Side-chain swaps in a nanobody designed against acyl carrier protein

The target was bacterial acyl carrier protein: MNNDVFEKVQAIIVEQFEKDPQEVTRDKLLVEDLELDSLDMFDFVCALEKEYDFHFEREMGSSVGTVGDIVEQLEQHLSK

Starting nanobody, numbered sequentially along the chain: QVQLVESGGGLVQAGGSLRLSCAASGFTSDDYFMAWYRQAPGKEREWVAAISRRGGTIRYADSVKGRFTISRDNAKNTVYLQMNSLKPEDTAVYYCNVGRLVKGINFEDYWGQGTQVTVSA

In silico complex, binder last:
């Protein structure tokens, strides 16, 4: 498990959406738990794509629900 | 089925105002956002402003902050862009955009046909 990616994702969520860092854990649902609306989600994805200089593929993005899902997808991208 | 109808473009003198409208129809999901983009001749399309449907979140590009105001009428599914203190560099085709979250982090984009805004010196 690569904590560098998680910590960066957590920092983006905390700073961009003014969340408590302790609330942002791998098991949290982006929409239901962290209450990101569609515009928040759009901004979040754009921030990630800019940070990691890539574009989420449709199949990859459709399996994402939690913070941990995002981290896993980013880690898979970085290892290819 | 999904339709975006833009209106309110035109010719205006520098320092003047225009109000753009975009009516959205044909959406079955309640979780989408509406945005305005613009494209000047010979330049890339640029984002101008966005507003969430439910959360009241509003975002502006730095170039328009303090001059443009985005708002919406949820009963009419319509978004407005009030453009004040217009400058010649605001001249562009303005596009209405709807972004709808589909599954996970995937979005569908819908675009209007655009409305021309021309600001004369």
């Amino acid at each position: 498990m690569n904590n560098d990616v998680f910590e960066k994702v957590q920092a983006i969520i905390v700073e961009q959406f003014e969340k408590d860092p302790q609330e942002v854990t791998r098991d949290k649902l982006l929409v239901e738990d962290l209450e990101l609306d569609s515009l928040d989600m759009f901004d979040f994805v754009c921030a990630l794509e800019k940070e990691y200089d890539f574009h989420f593929e449709r199949e990859m993005g459709s399996s994402v629900g939690t913070v941990g899902d995002i981290v896993e997808q980013l880690e898979q991208h970085l290892s290819k | 089925q999904v339709q975006l109808v833009e209106s309110g473009g035109g010719l205006v003198q520098a320092g003047g105002s225009l109000r753009l409208s975009c009516a959205a129809s044909g959406f079955t999901s309640d979780d989408y956002f509406m945005a305005w983009y613009r494209q000047a001749p010979g330049k890339e399309r640029e984002w101008v402003a966005a507003i969430s449907r439910r959360g009241g979140t509003i975002r502006y590009a730095d170039s328009v902050k303090g001059r443009f105001t985005i708002s919406r009428d949820n009963a009419k599914n319509t978004v407005y862009l009030q453009m004040n203190s217009l400058k010649p560099e605001d001249t562009a085709v303005y596009y209405c955009n709807v972004g709808r979250l589909v599954k996970g982090i995937n979005f569908e984009d819908y675009w209007g046909q655009g409305t021309q805004v021309t600001v004369s010196a």

All structures and binding outcomes here were predicted by computation, and none came from an assay.

Round 1. The starting design, the first template, received D31→Y/R59→H. D31 in CDR1 had hydrogen-bonded to target S38, including its backbone, and R59 in CDR2 had formed a salt bridge with target D43. Relative to the template, the pair was predicted to disfavor complex formation. No reliable pose emerged. Tyrosine may have been too bulky, or the mostly neutral histidine a poor partner for aspartate.

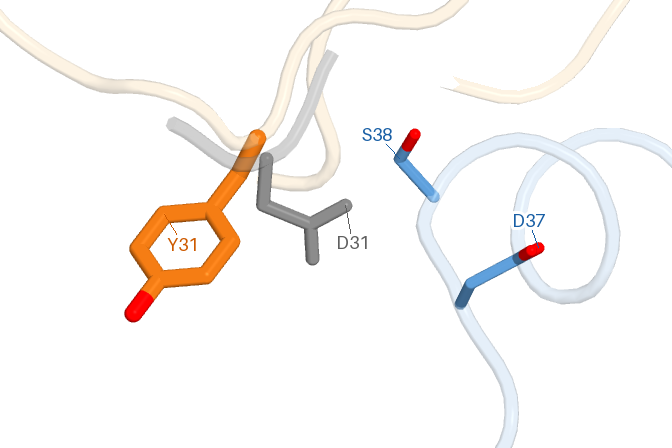
D31→Y laid onto the template's pose near target D37 and S38, with the old side chain gray, the new one orange and target residues blue. Dashes in these pictures mark polar contacts in a single prediction; the text goes by what most predictions agree on, which may be fewer bonds.

Round 2. Y32→G/L101→F altered a CDR1 residue whose backbone hydrogen-bonded to target S38 and a CDR3 leucine resting on target M41. Judged against the template, the swaps conferred diminished predicted binding. The complex could not be placed with confidence. Glycine may have loosened CDR1, or phenylalanine crowded the methionine.

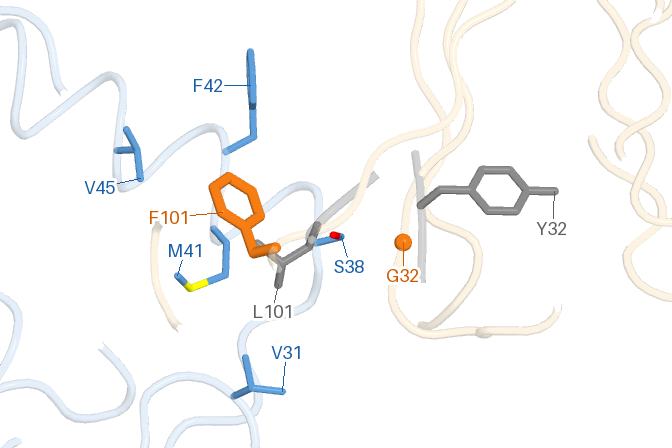
Y32→G/L101→F with target V31, S38, M41, F42 and V45.

Round 3. T57→N/D109→E changed a CDR2 threonine lying against target L39 and a CDR3 aspartate with no stable contact. The computed result was a probable gain in affinity, and the variant became the template. N57 stayed on L39 and added a hydrogen bond to target D40, while E109 reached target F42. Either the amide's hydrogen bonding or the glutamate's extra length could have helped.

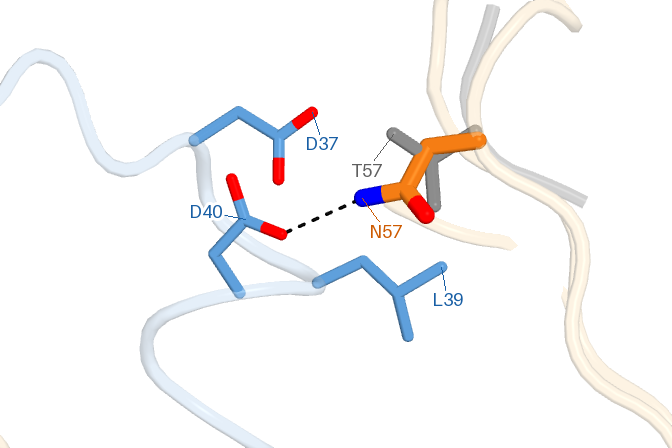
T57→N with target D37, L39 and D40.

Round 4. D31→E/L101→I lengthened the acid bonded to target S38 and moved the branch point of the side chain touching target M41. These swaps were predicted to make a much looser binder. No dependable pose was obtained. Both were chemically conservative, suggesting that length or shape mattered at one or both positions.

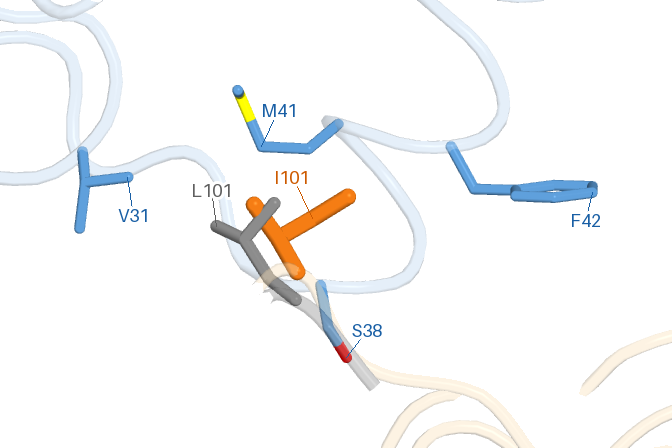
L101→I laid onto the template's pose near target V31, S38, M41 and F42.

Round 5. I105→T/N106→S changed neighbors in CDR3. I105 had nestled among target M41, V45, F56, G61, V64 and I70, with a backbone-to-backbone hydrogen bond to G61. N106 had touched target R58 and G61 and hydrogen-bonded to the R58 backbone. The modelled comparison with the template came out far worse. The pose was uncertain, but a small, polar threonine would be expected to fill this hydrophobic pocket poorly.

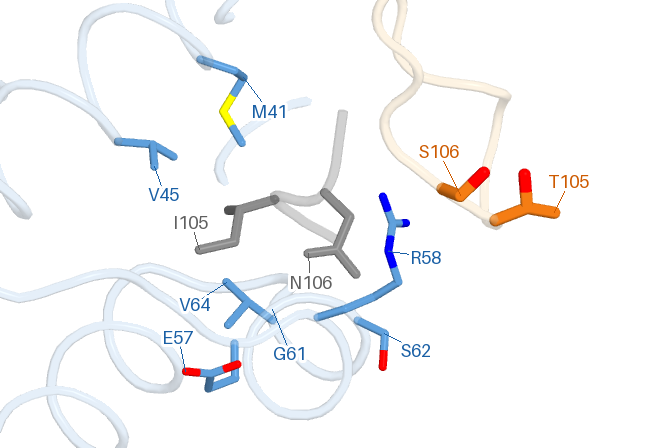
I105→T/N106→S laid onto the template's pose near target M41, V45, R58, G61 and V64.

Round 6. D31→N/G104→L neutralized the aspartate bonded to target S38 and enlarged a CDR3 glycine that grazed target M41, G61, S62 and V64. In the model, the variant behaved as a severely compromised binder. It had no trustworthy pose. Leucine may have lacked room at the pocket's edge, although this round could not separate the swaps.

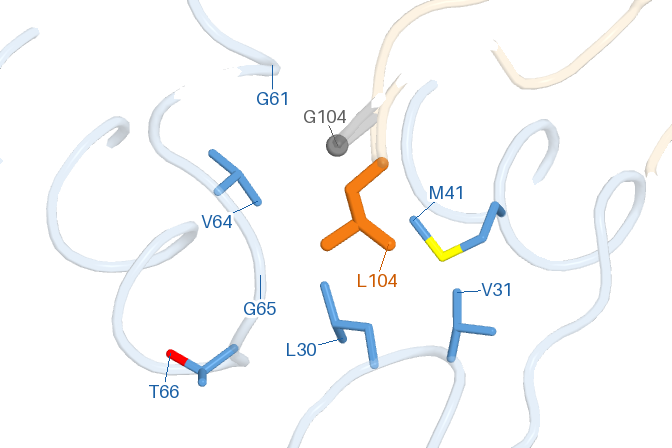
G104→L with target L30, V31, M41, G61, V64 and G65.

Round 7. I105→L/N106→S again replaced the pocket isoleucine and the asparagine bonded to target R58. Relative to the template, the combination seemed to disfavor the modelled complex. L105 kept most pocket contacts but lost target M41, and S106 kept the bond to the R58 backbone but lost target G61. The penalty was milder than in round 5, which differed only at 105, consistent with the pocket preferring leucine's hydrophobic bulk to threonine.

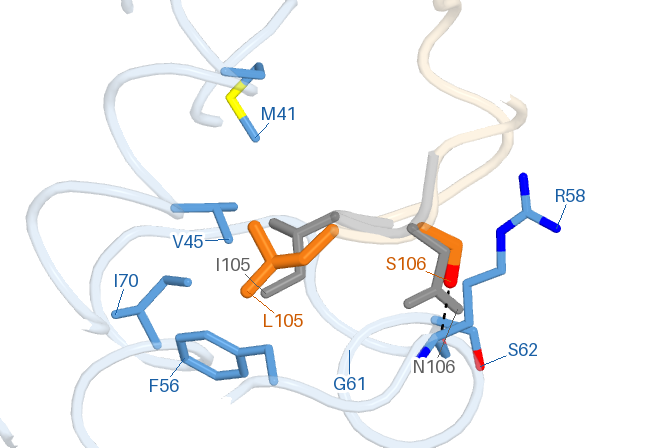
I105→L/N106→S with target M41, V45, F56, R58, G61 and I70.

Round 8. E108→D shortened a CDR3 acid that had no steady contact with the target. Judged against the template, it conferred improved predicted binding and was carried forward. D108 formed a salt bridge with target R58, although binder L101 slipped off target M41. The charge was unchanged, so the shorter side chain probably positioned the carboxylate better.

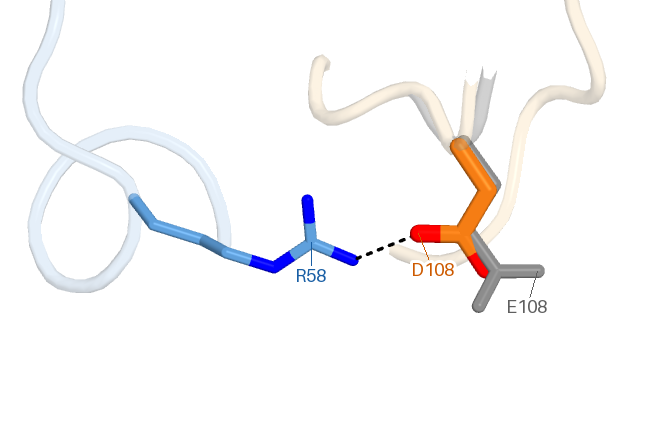
E108→D with target R58.

Round 9. D31→N alone replaced the aspartate that touched target S38 and hydrogen-bonded to its backbone. The prediction indicated no real difference in affinity, and the template was kept. N31 only brushed S38, while binder L101 regained target M41. The charge and hydrogen bond thus appeared dispensable in this template, pointing to G104→L as the likelier cause of the loss in round 6.

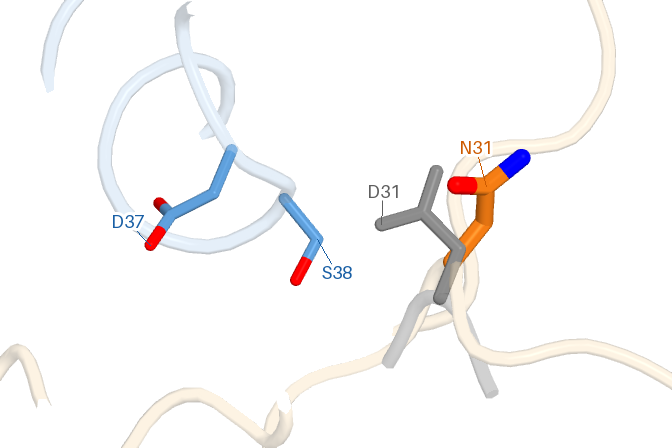
D31→N with target D37 and S38.

Round 10. I105→L/N106→V replaced the pocket isoleucine and an asparagine that now hydrogen-bonded to target S62 as well as the target R58 backbone. The swaps were predicted to give a looser binder than the template. L105 again lost target M41. V106 lay against target R58, G61 and S62 without hydrogen bonds, as expected of a nonpolar side chain, and binder F107 lost its backbone bond to R58. Poorer pocket fit and lost polar contacts could both have contributed.

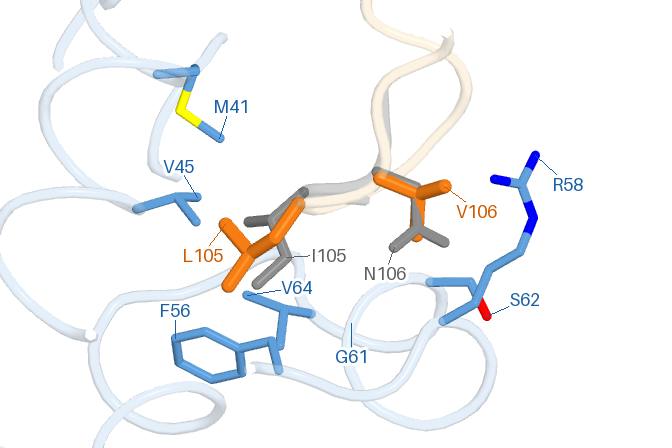
I105→L/N106→V with target M41, V45, F56, R58, G61 and S62.

Round 11. N106→Y placed an aromatic ring where asparagine had contacted target R58, G61 and S62. Against the template, computed binding was far worse. Y106 touched and hydrogen-bonded to R58 but lost the other two residues. Binder F107 also lost its backbone bond to R58, and binder D108 its salt bridge. The large ring probably disrupted the polar network around this arginine.

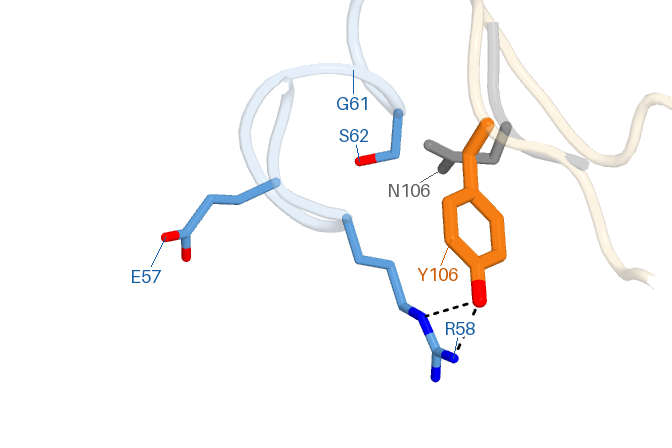
N106→Y with target E57, R58, G61 and S62.

Round 12. I105→F enlarged the residue seated among target M41, V45, F56, G61, V64 and I70. This variant behaved as a compromised binder in the prediction. F105 retained those contacts and reached target F44 and L48. However, binder N106 lost target G61 and its bond to the target R58 backbone, and binder F107 left target S38. The ring apparently filled more of the pocket at the cost of shifting its neighbors.

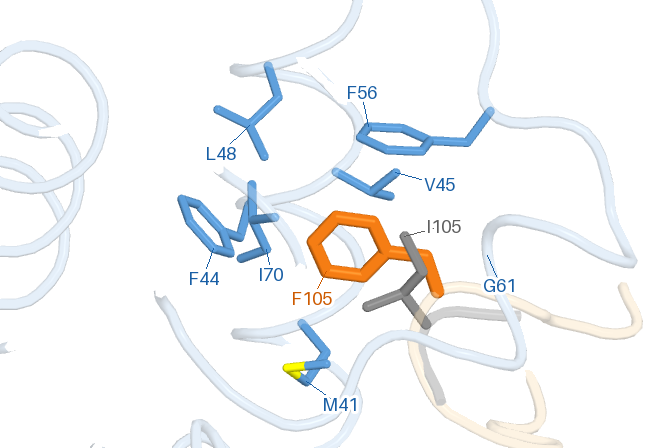
I105→F with target M41, F44, V45, L48, F56 and I70.

Round 13. F33→D/G104→S changed the CDR1 ring covering target S38, L39 and F42 and the glycine skimming target G61, S62 and V64. Relative to the template, the pair was predicted to strongly disfavor complex formation. No convincing pose was found. Putting a charge against a largely hydrophobic patch was a plausible cause, though the serine may have contributed.

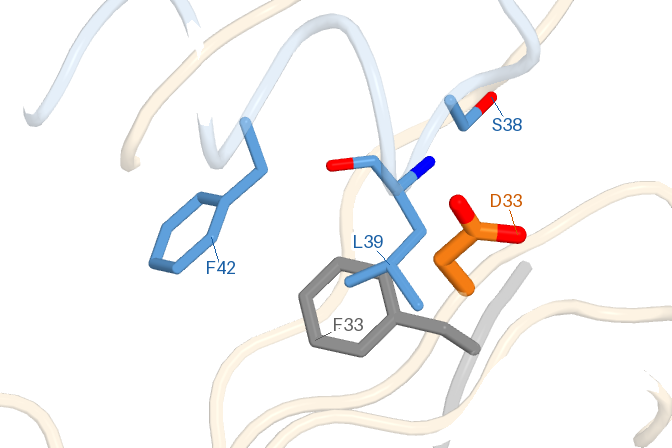
F33→D with target S38, L39 and F42.

Round 14. A50→V/G104→P enlarged a CDR2 alanine touching target L39 and rigidified CDR3 at the same lightly contacting glycine. Judged against the template, the swaps conferred improved modelled binding, and both were retained. V50 stayed on L39, and P104 grazed a wider surface that included target L30, V31 and G65. Binder L101 gained target M41 and binder I105 gained target M60, while binder N57 lost hydrogen bonds to target D37 and D40 and binder R59 left L39. Valine may have packed more snugly, or the compact proline may have preorganized the loop.

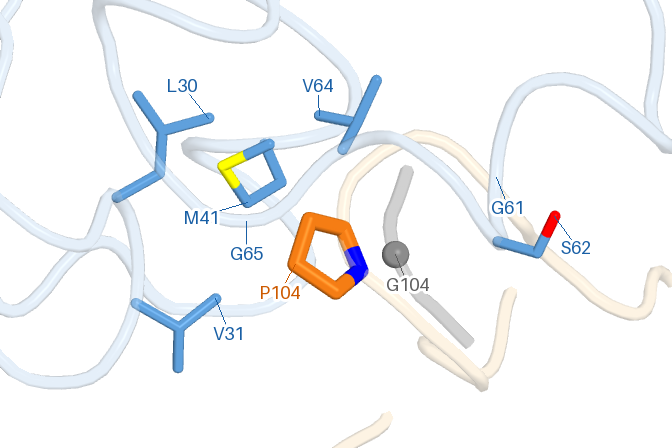
G104→P with target L30, V31, M41, G61, V64 and G65.

Round 15. I105→L/N106→V was applied to the new template, where I105 touched target V45, F56, M60, G61 and V64, and N106 still bonded to the target R58 backbone. The computed result was a probable large loss in affinity. L105 gained target I70 but lost M60 and G61, while V106 touched R58 and G61 without a hydrogen bond. As in round 10, altered branching and the missing amide were both plausible causes.

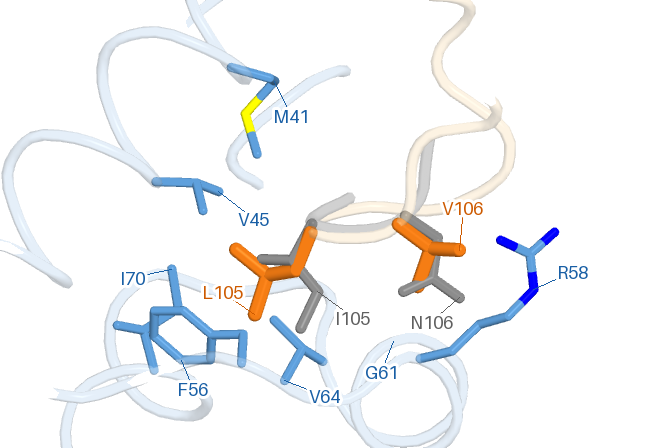
I105→L/N106→V with target V45, F56, R58, G61, V64 and I70.

Round 16. Y32→S/G99→N changed a CDR1 and a CDR3 residue, each in only marginal contact with target S38. The swaps were predicted to make a tighter binder, which became the template. S32 remained marginal, N99 made no steady contact, and binder P104 settled against target V31. These contacts did not clearly explain the gain.

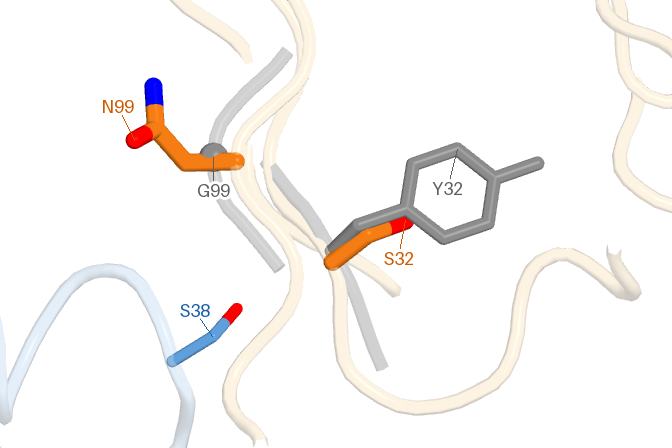
Y32→S/G99→N with target S38.

The round 16 variant was the best overall. It carried Y32→S/A50→V/T57→N/G99→N/G104→P/E108→D/D109→E, had a confidently modelled interface and was predicted to bind far better than the starting design.

Final sequence: QVQLVESGGGLVQAGGSLRLSCAASGFTSDDSFMAWYRQAPGKEREWVAVISRRGGNIRYADSVKGRFTISRDNAKNTVYLQMNSLKPEDTAVYYCNVNRLVKPINFDEYWGQGTQVTVSA

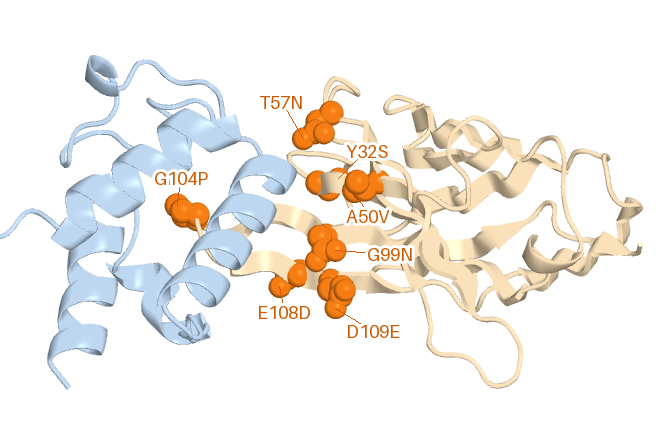
The final complex, with the target pale blue, the binder pale orange and side chains differing from the start as orange spheres.

The predictions favored a medium-sized hydrophobic side chain at binder 105, in the pocket formed by target V45, F56, M60, G61 and V64. Isoleucine outperformed phenylalanine directly, and every pair containing leucine or threonine fared worse. Beside the pocket, they favored a polar network on target R58, built from the small amide of N106, the backbone of F107 and the short acid D108. Proline suited binder 104, against target V31 and V64, although it was only tried together with V50.

Along target S38 to D43, the favored design covered L39, M41 and F42 with hydrophobic binder residues F33, V50, L101 and F107, and paired binder R59 with D43. Binder 31, facing target S38, accepted aspartate or asparagine. The clearest things to avoid were aromatic rings at binder 105 or 106, even where they added contacts. On the weaker evidence of paired swaps, the predictions also argued against a charge at 33, longer side chains at 31, leucine at 104 and reshaping the leucine at 101.